Engineer: The surface this minibinder covers, on a Streptomyces Mutator family transposase or one domain of it, takes in an N-terminal strand, a nearby helix and neighboring loops.

The target is: MVRAFLEVDRATMGPERLAAKLRAYARLHHYAPTPVGRRRAVETVQEEWRRHYPLFPRLLFVLDGTGTAGIDNRLRALHAADVDLSVALFLREVTVLAAPMTDLLQHGPAAAVWRPVRDPEQRVGWME

The starting binder is: MKLYIKAYDKKTKIKTYLWPDGDKLIVLEIYKDKGILTLYEGKDEFARILNKFLDDNFEVEYFN

Co-folded model of the target and the binder:
Amino acid sequence: MVRAFLEVDRATMGPERLAAKLRAYARLHHYAPTPVGRRRAVETVQEEWRRHYPLFPRLLFVLDGTGTAGIDNRLRALHAADVDLSVALFLREVTVLAAPMTDLLQHGPAAAVWRPVRDPEQRVGWME
Amino acid sequence: MKLYIKAYDKKTKIKTYLWPDGDKLIVLEIYKDKGILTLYEGKDEFARILNKFLDDNFEVEYFN
Repeated sequence: MVRAFLEVDRATMGPERLAAKLRAYARLHHYAPTPVGRRRAVETVQEEWRRHYPLFPRLLFVLDGTGTAGIDNRLRALHAADVDLSVALFLREVTVLAAPMTDLLQHGPAAAVWRPVRDPEQRVGWME
Repeated sequence: MKLYIKAYDKKTKIKTYLWPDGDKLIVLEIYKDKGILTLYEGKDEFARILNKFLDDNFEVEYFN
């Protein structure tokens, strides 16, 4: 059994709010570091985060409520967030993809409807 | 692959989309702006998952 977390963006806010969500996921991922020098009793919050996200293999953005230009703008904003070091490190460890909702529902998640945030010119399936 | 089930759970407000692919099943569950996409394997999982949509709480649409 394989799982991915999914965010639905309905275009009610601009592309920079979507990029802010990506930055938030990257911070959450890095906040639970490898526990070197960790105190046993005080580190419960970090341990709880790791128990909720022990395998964080894929993050999927599903883009709805906008056309081709709005989709491209959102992919551009997500890709540009890579200038932030925490995002760059996150994207090396976690596959982050985006797809239009209409393409996902029409062709299915295994079809090449997903654009990797690291390389938005590619089209891949959700497990590639 | 083709969408086989679109379901709405009236009790939880969760939307479910289901795509079969041989002995695999891909299930998308969405609540508001969050969701989970899951790959299930094995025909026993298939039957278990499909049987839950027989519950009266679900509004179910089947596709061919």

Analyst: Every structure and outcome here is computed, and none is measured. Each variant changes the binder and is compared with the parent, the best design so far.

Engineer: Take asparagine in place of Ile26, which touches target Pro109, and lysine in place of Leu54, a helix residue with no steady target contact. Does that damage the interface?

Analyst: No, it likely benefits binding, and this becomes the parent. Asn26 keeps the proline contact and hydrogen-bonds to target Trp126, while binder Leu39 reaches target Met127. The new bond may help, though neither change is tested alone.

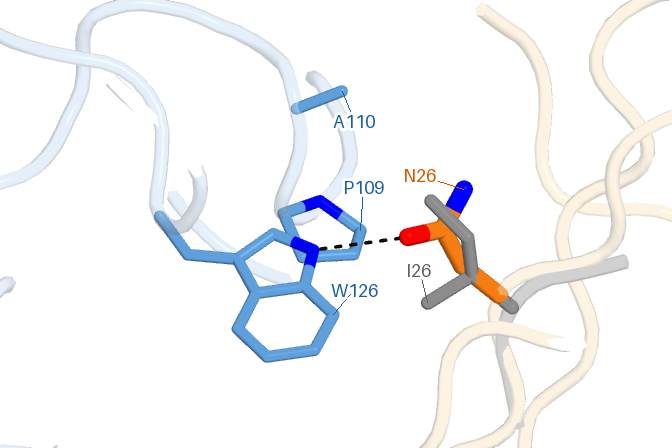
Asparagine in place of Ile26, with the old side chain gray, the new one orange, and target Pro109, Ala110 and Trp126 blue. Dashes in these pictures mark polar contacts in a single prediction; only those that persist from model to model count as bonds in the text.

Engineer: In the binder's fourth strand, Gly35 makes a backbone hydrogen bond with target Leu6, and Tyr40 touches target Met1. Is tyrosine in place of Gly35, with tryptophan in place of Tyr40, deleterious?

Analyst: Yes, severely, the predictions say. Trp40 keeps its contact, and Tyr35 meets target Leu6, Val8, Arg10 and Met101, but backbone bonds to Leu6, Val8 and Arg10 disappear. The ring may pry the paired strands apart.

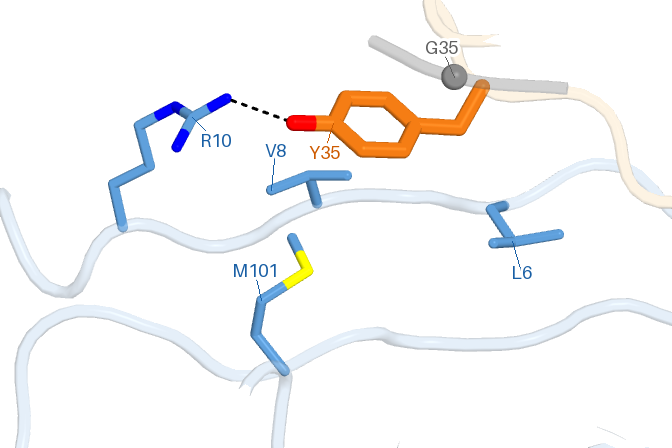
Tyrosine in place of Gly35, with target Leu6, Val8, Arg10 and Met101.

Engineer: Binder Asn26 hydrogen-bonds to target Trp126, and binder Thr38 to target Arg3. How does phenylalanine in place of Asn26, with glutamate in place of Thr38, rank?

Analyst: Below the parent in predicted binding. Phe26 touches target Pro109, Ala110 and Trp126, and Glu38 forms a salt bridge with Arg3. These may not repay losing the Trp126 bond and the target Met127 contact.

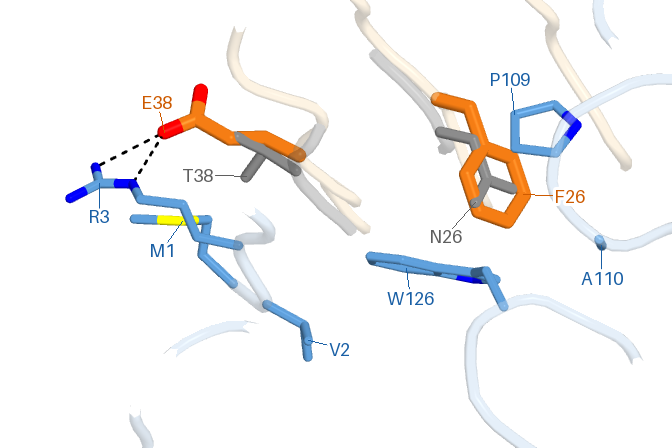
Phenylalanine in place of Asn26 and glutamate in place of Thr38, with target Arg3, Pro109 and Trp126.

Engineer: Binder Leu28 rests against target Leu6, and binder Leu37 against target Leu60, Pro109 and Trp126. With serine in place of Leu28 and aspartate in place of Leu37, is binding stronger or weaker?

Analyst: Much weaker, as modelled, with no reliable placement of the binder. Small polar or charged groups probably suit this hydrophobic patch poorly.

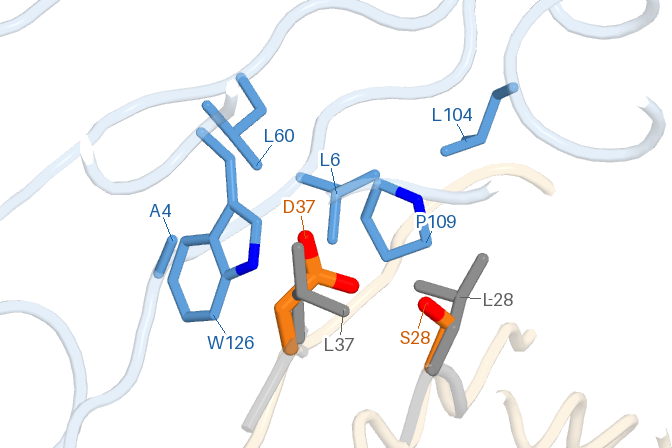
Serine in place of Leu28 and aspartate in place of Leu37, overlaid on the parent's pose near target Leu6, Leu60 and Trp126.

Engineer: Binder Met1 touches target Gly108, Pro109 and Ala110. What do you expect from phenylalanine in place of Met1, plus leucine in place of Gly35, target Leu6's backbone partner?

Analyst: Binding is likely much impaired. The binder shifts, and Phe1 finds no lasting contact. Leu35 touches target Leu6 and Val8, but backbone bonds to both vanish, again suggesting crowding.

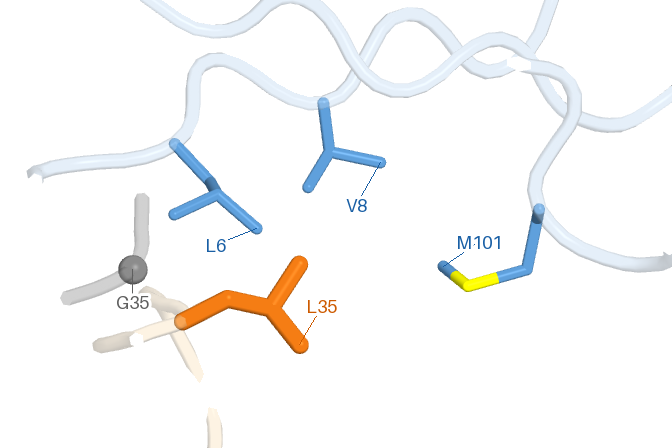
Leucine in place of Gly35, with target Leu6, Val8 and Met101.

Engineer: Consider tyrosine in place of Met1, beside that same target loop, and tyrosine in place of Asp33, which bonds to target Val8's backbone and salt-bridges target Arg10. Is the effect positive, negative or null?

Analyst: About null for predicted affinity, so the parent stays. Tyr1 touches target Ala110 and Ala111. Tyr33 keeps the backbone bond and lies against Arg10, perhaps offsetting the lost bridge.

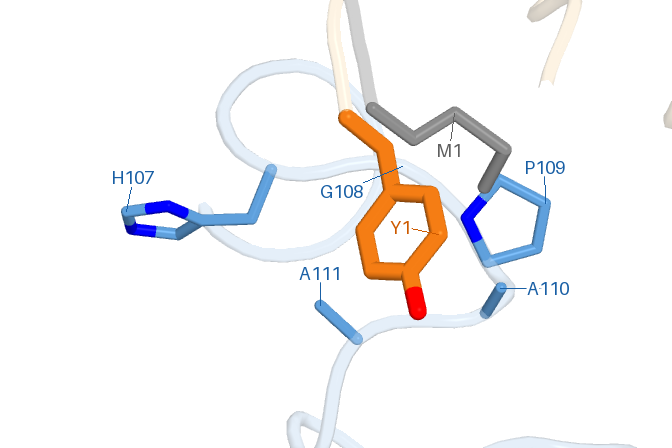
Tyrosine in place of binder Met1, with target Pro109, Ala110 and Ala111.

Engineer: Does aspartate in place of Asn26, target Trp126's hydrogen-bond partner, with phenylalanine in place of Leu37 on the hydrophobic patch, harm the interface?

Analyst: Yes, binding likely suffers greatly. Phe37 adds target Leu6, Leu104 and Trp114 as contacts, but hydrogen bonds to target Trp126 and Arg3 go. The ring may be too bulky, or the charge costly beside nonpolar residues.

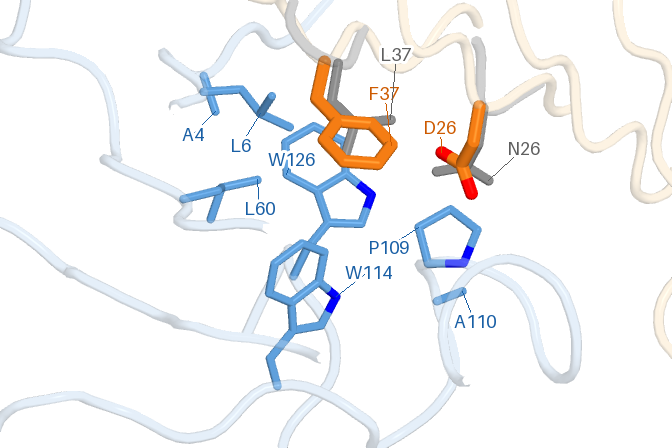
Aspartate in place of Asn26 and phenylalanine in place of Leu37, with target Leu60, Trp114 and Trp126.

Engineer: Binder Ile36 touches target Arg3 and Phe5. Is proline in place of Ile36 deleterious, alongside isoleucine in place of the hydrogen-bonding Asn26?

Analyst: No, it is predicted to be neutral, and neither is kept. Ile26 touches target Pro109 and Trp126, and Pro36 meets target Trp49. Hydrogen bonds to target Arg3, Arg10 and Trp126 go, but new packing on target Val45 and Leu104 may compensate.

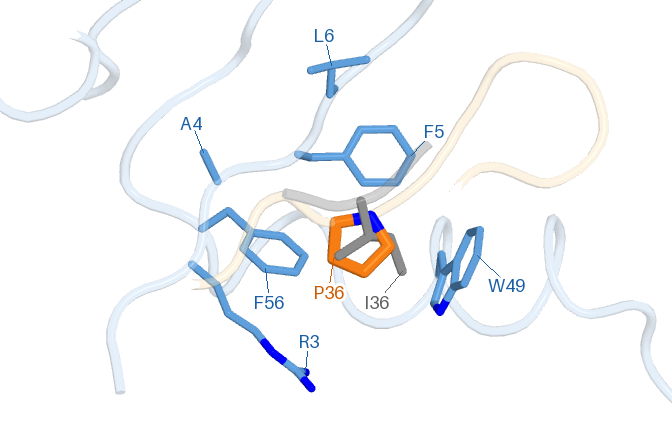
Proline in place of Ile36, with target Arg3, Phe5 and Trp49.

Engineer: Where does proline in place of Gly35, which pairs with target Leu6, rank?

Analyst: Far below the parent in modelled binding, without a dependable pose. Proline lacks an amide hydrogen and restricts the backbone, which probably prevents strand pairing here.

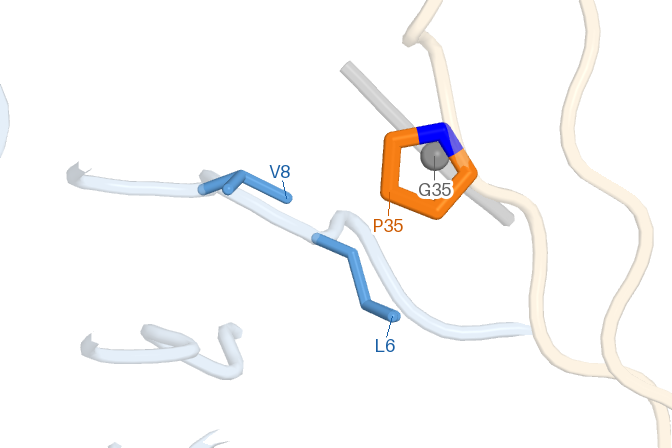
Proline in place of Gly35, with target Leu6 and Val8.

Engineer: Glu59, in the binder's fifth strand, has no steady target contact. Is aspartate in place of Glu59 stronger or weaker?

Analyst: Neither; predicted binding is about equal, and the parent stays. Asp59 also makes no lasting contact, although contacts near the binder's N-terminus rearrange.

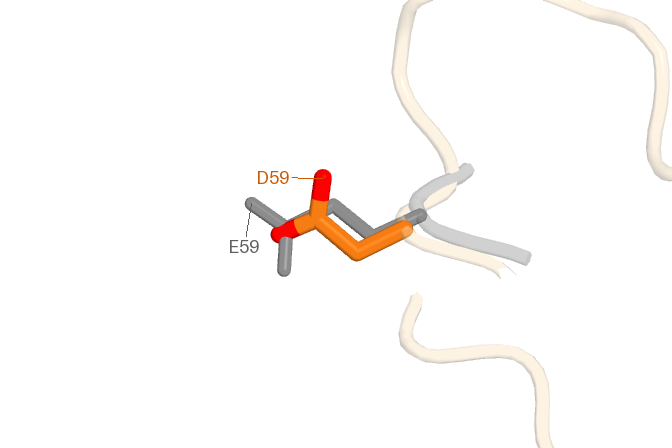
Aspartate in place of Glu59, with no target residue near enough to draw.

Engineer: What is expected from methionine in place of Leu28, which touches target Leu6 from the third strand?

Analyst: Likely improved binding, and it is carried forward. Met28 keeps Leu6 and reaches target Met101. Binder Tyr17 also meets Met101, and binder Trp19 hydrogen-bonds to target Leu104's backbone. The longer, flexible side chain plausibly fills space between the target's strand and helix.

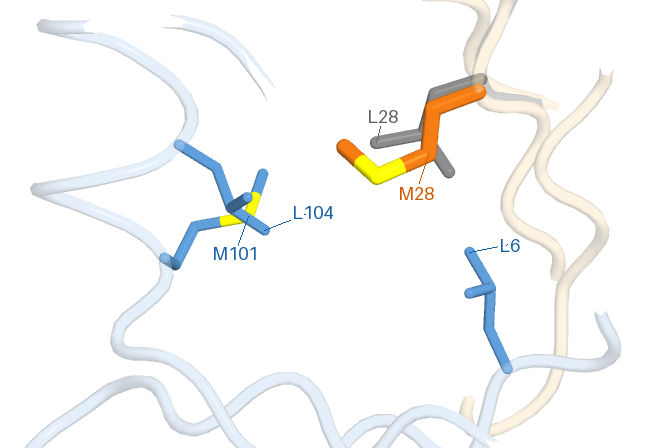
Methionine in place of Leu28, with target Leu6, Met101 and Leu104.

Engineer: Binder Leu39 pairs with target Val2's backbone and touches target Trp126 and Met127; Phe46, in the binder's helix, has no steady contact. How does tyrosine in place of Leu39, with valine in place of Phe46, affect affinity?

Analyst: Positively, by prediction, and both enter the parent. Tyr39 keeps those contacts and adds packing against Val2. Binder Lys2 engages target Gln106 and His107, and binder Tyr4 meets target Leu105. The ring may cover this surface better, though Val46 could contribute.

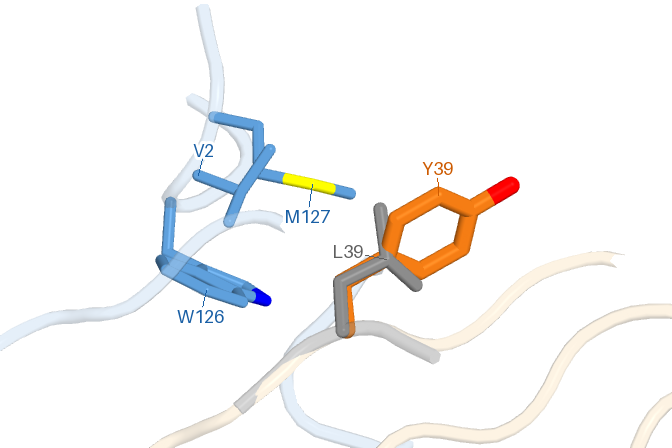
Tyrosine in place of Leu39, with target Val2, Trp126 and Met127.

Engineer: The backbone of binder loop residue Lys32 hydrogen-bonds to target Arg10. Does threonine in place of Lys32 damage the interface?

Analyst: No, binding likely holds, though the change is not kept. Thr32 makes the same bond, which presumably depends little on the side chain.

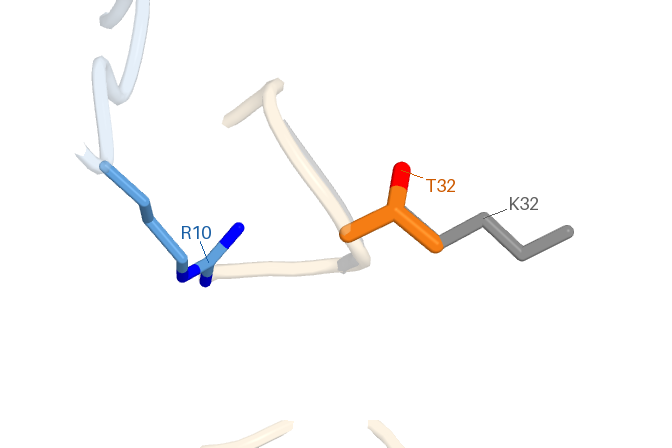
Threonine in place of Lys32, with target Arg10.

Engineer: Binder Tyr39 covers target Val2, Trp126 and Met127, and binder Tyr40 touches target Met1. Is glutamine in place of Tyr39, with arginine in place of Tyr40, deleterious?

Analyst: Yes, as predicted. Arg40 still touches Met1, and Gln39 keeps the backbone bond, but packing against Val2 goes, as do the contacts of binder Lys2 and Tyr4. Losing either ring could matter.

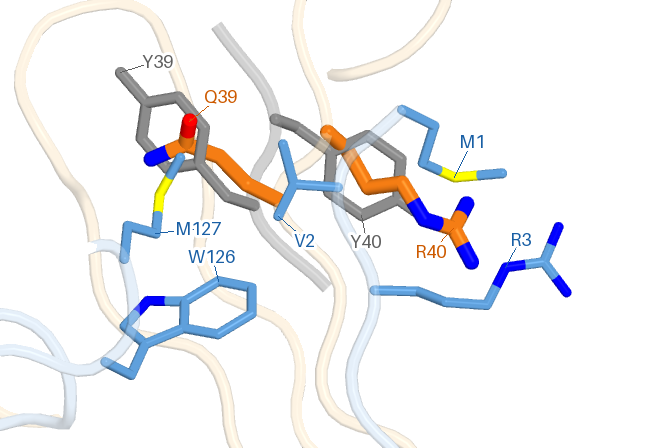
Glutamine in place of Tyr39 and arginine in place of Tyr40, with target Met1, Val2 and Trp126.

Engineer: How would you rank glutamine in place of Lys32, bonded to target Arg10, with aspartate in place of Ile36, which rests on target Arg3?

Analyst: Far below the parent in computed binding, with a pose too uncertain to read contacts from. Aspartate is a poor strand former, but proline's tolerance at 36 leaves that explanation doubtful.

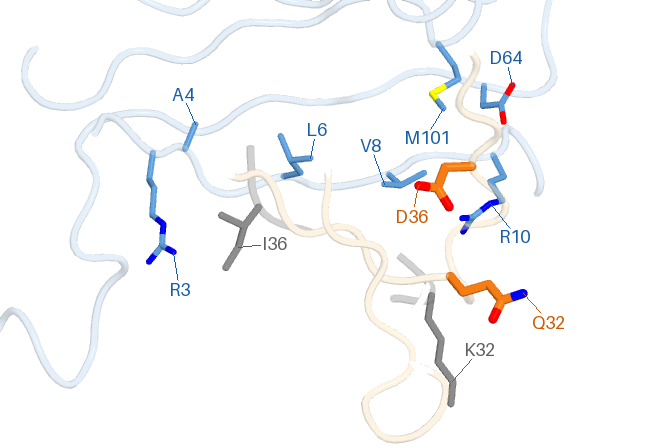
Glutamine in place of Lys32 and aspartate in place of Ile36, overlaid on the parent's pose near target Arg3 and Arg10.

Engineer: In this parent, Asp33 pairs with target Val8, salt-bridges target Lys21 and sits near like-charged target Glu7. Is asparagine in place of Asp33 stronger or weaker?

Analyst: About equal in predicted binding, so the parent stays. Asn33 keeps the pairing and hydrogen-bonds to target Arg10. Losing both an attraction and a repulsion may even out.

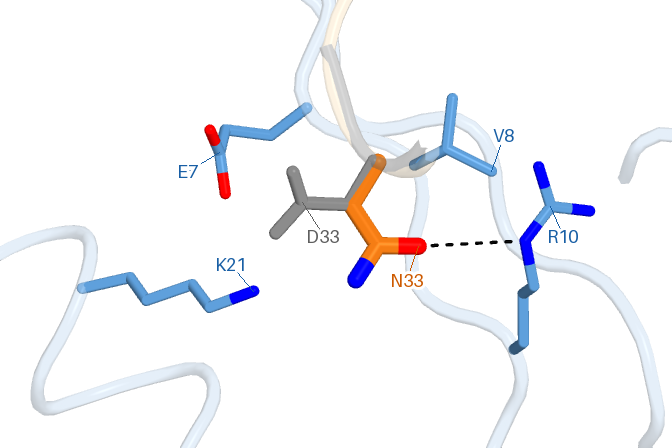
Asparagine in place of Asp33, with target Glu7, Val8, Arg10 and Lys21.

Engineer: What do you expect from leucine in place of Asp55, a loop residue without lasting target contact?

Analyst: Likely impaired binding. Leu55 makes no steady contact either, so the interface does not explain this.

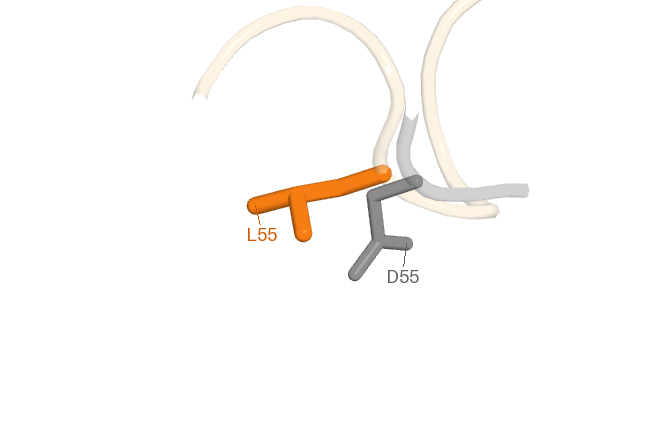
Leucine in place of Asp55, with no target residue near enough to draw.

Engineer: Take tyrosine in place of Met28, which spans target Leu6 and Met101, and arginine in place of Tyr39, which covers target Val2. Positive, negative or null?

Analyst: Strongly negative for predicted affinity. Tyr28 additionally touches target Leu104, but binder Trp19 loses its bond there, and Arg39 loses the packing against Val2. Crowding at 28 and poorer nonpolar cover at 39 are both plausible.

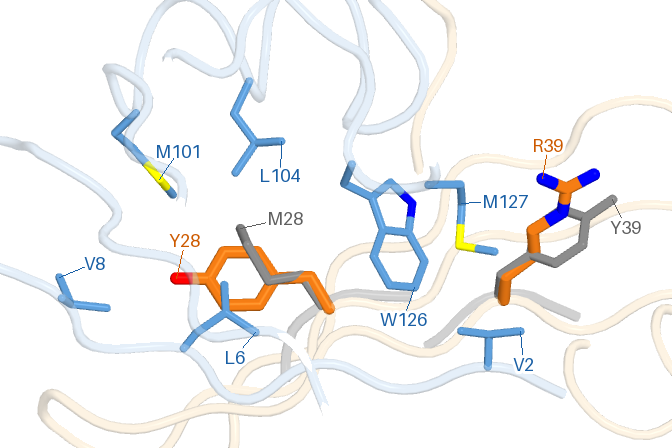
Tyrosine in place of Met28 and arginine in place of Tyr39, with target Val2, Met101 and Leu104.

Engineer: Does valine in place of Gly35, paired with target Leu6, plus valine in place of Tyr39, over target Val2, hurt the interface?

Analyst: Yes, binding likely suffers badly. Both backbone bonds survive, and Val35 touches target Leu6 and Val8. However, binder Ile30 leaves Val8, binder Lys34 loses its bridge to target Glu7, and Val39 no longer packs against Val2. Valine may be too large at 35 and too small at 39.

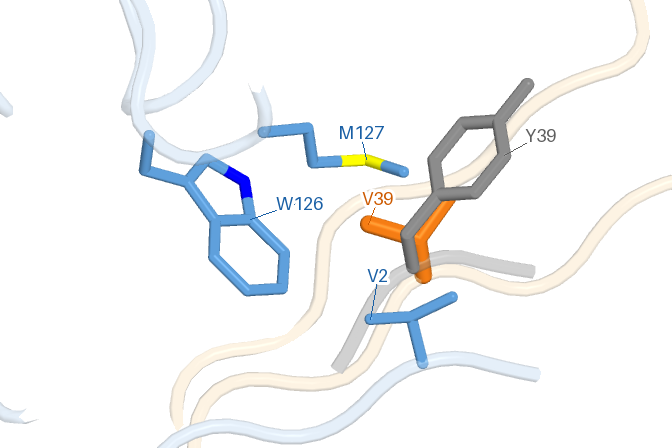
Valine in place of Tyr39, with target Val2, Trp126 and Met127.

Engineer: Which design is best overall?

Analyst: The one carrying Asn26, Met28, Tyr39, Val46 and Lys54. Its predicted binding is far better than the starting design's, and its interface is confidently modelled.

Its sequence is: MKLYIKAYDKKTKIKTYLWPDGDKLNVMEIYKDKGILTYYEGKDEVARILNKFKDDNFEVEYFN

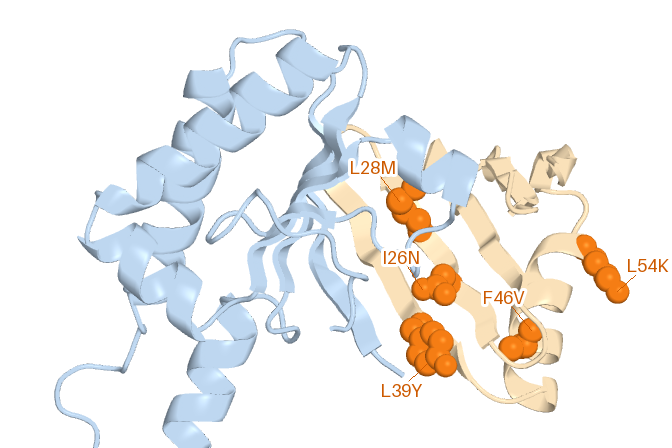
The final complex, with the target pale blue, the binder pale orange, and side chains that differ from the start as orange spheres.

Engineer: What does this target want from a binder?

Analyst: The predictions favor backbone pairing of binder positions 33, 35, 37 and 39 with target Val8, Leu6, Ala4 and Val2. They favor glycine at 35, leucine at 37 on the hydrophobic patch, and flexible methionine at 28, the only gain traced to a single change. Tyrosine at 39 and a neutral hydrogen-bonding residue at 26 look useful, on evidence from paired changes. Binder aromatics Tyr4, Tyr17 and Trp19 cover target Leu105, while binder loop positions 32 and 33 allow some variety.

They disfavor variants with any tested replacement for Gly35, aspartate or phenylalanine at 26 or 37, aspartate at 36, serine or tyrosine at 28, or loss of the ring at 39, though most of these come with a second change. Leucine at 55 is also disfavored. Above all, they argue against adding bulk at the expense of strand pairing.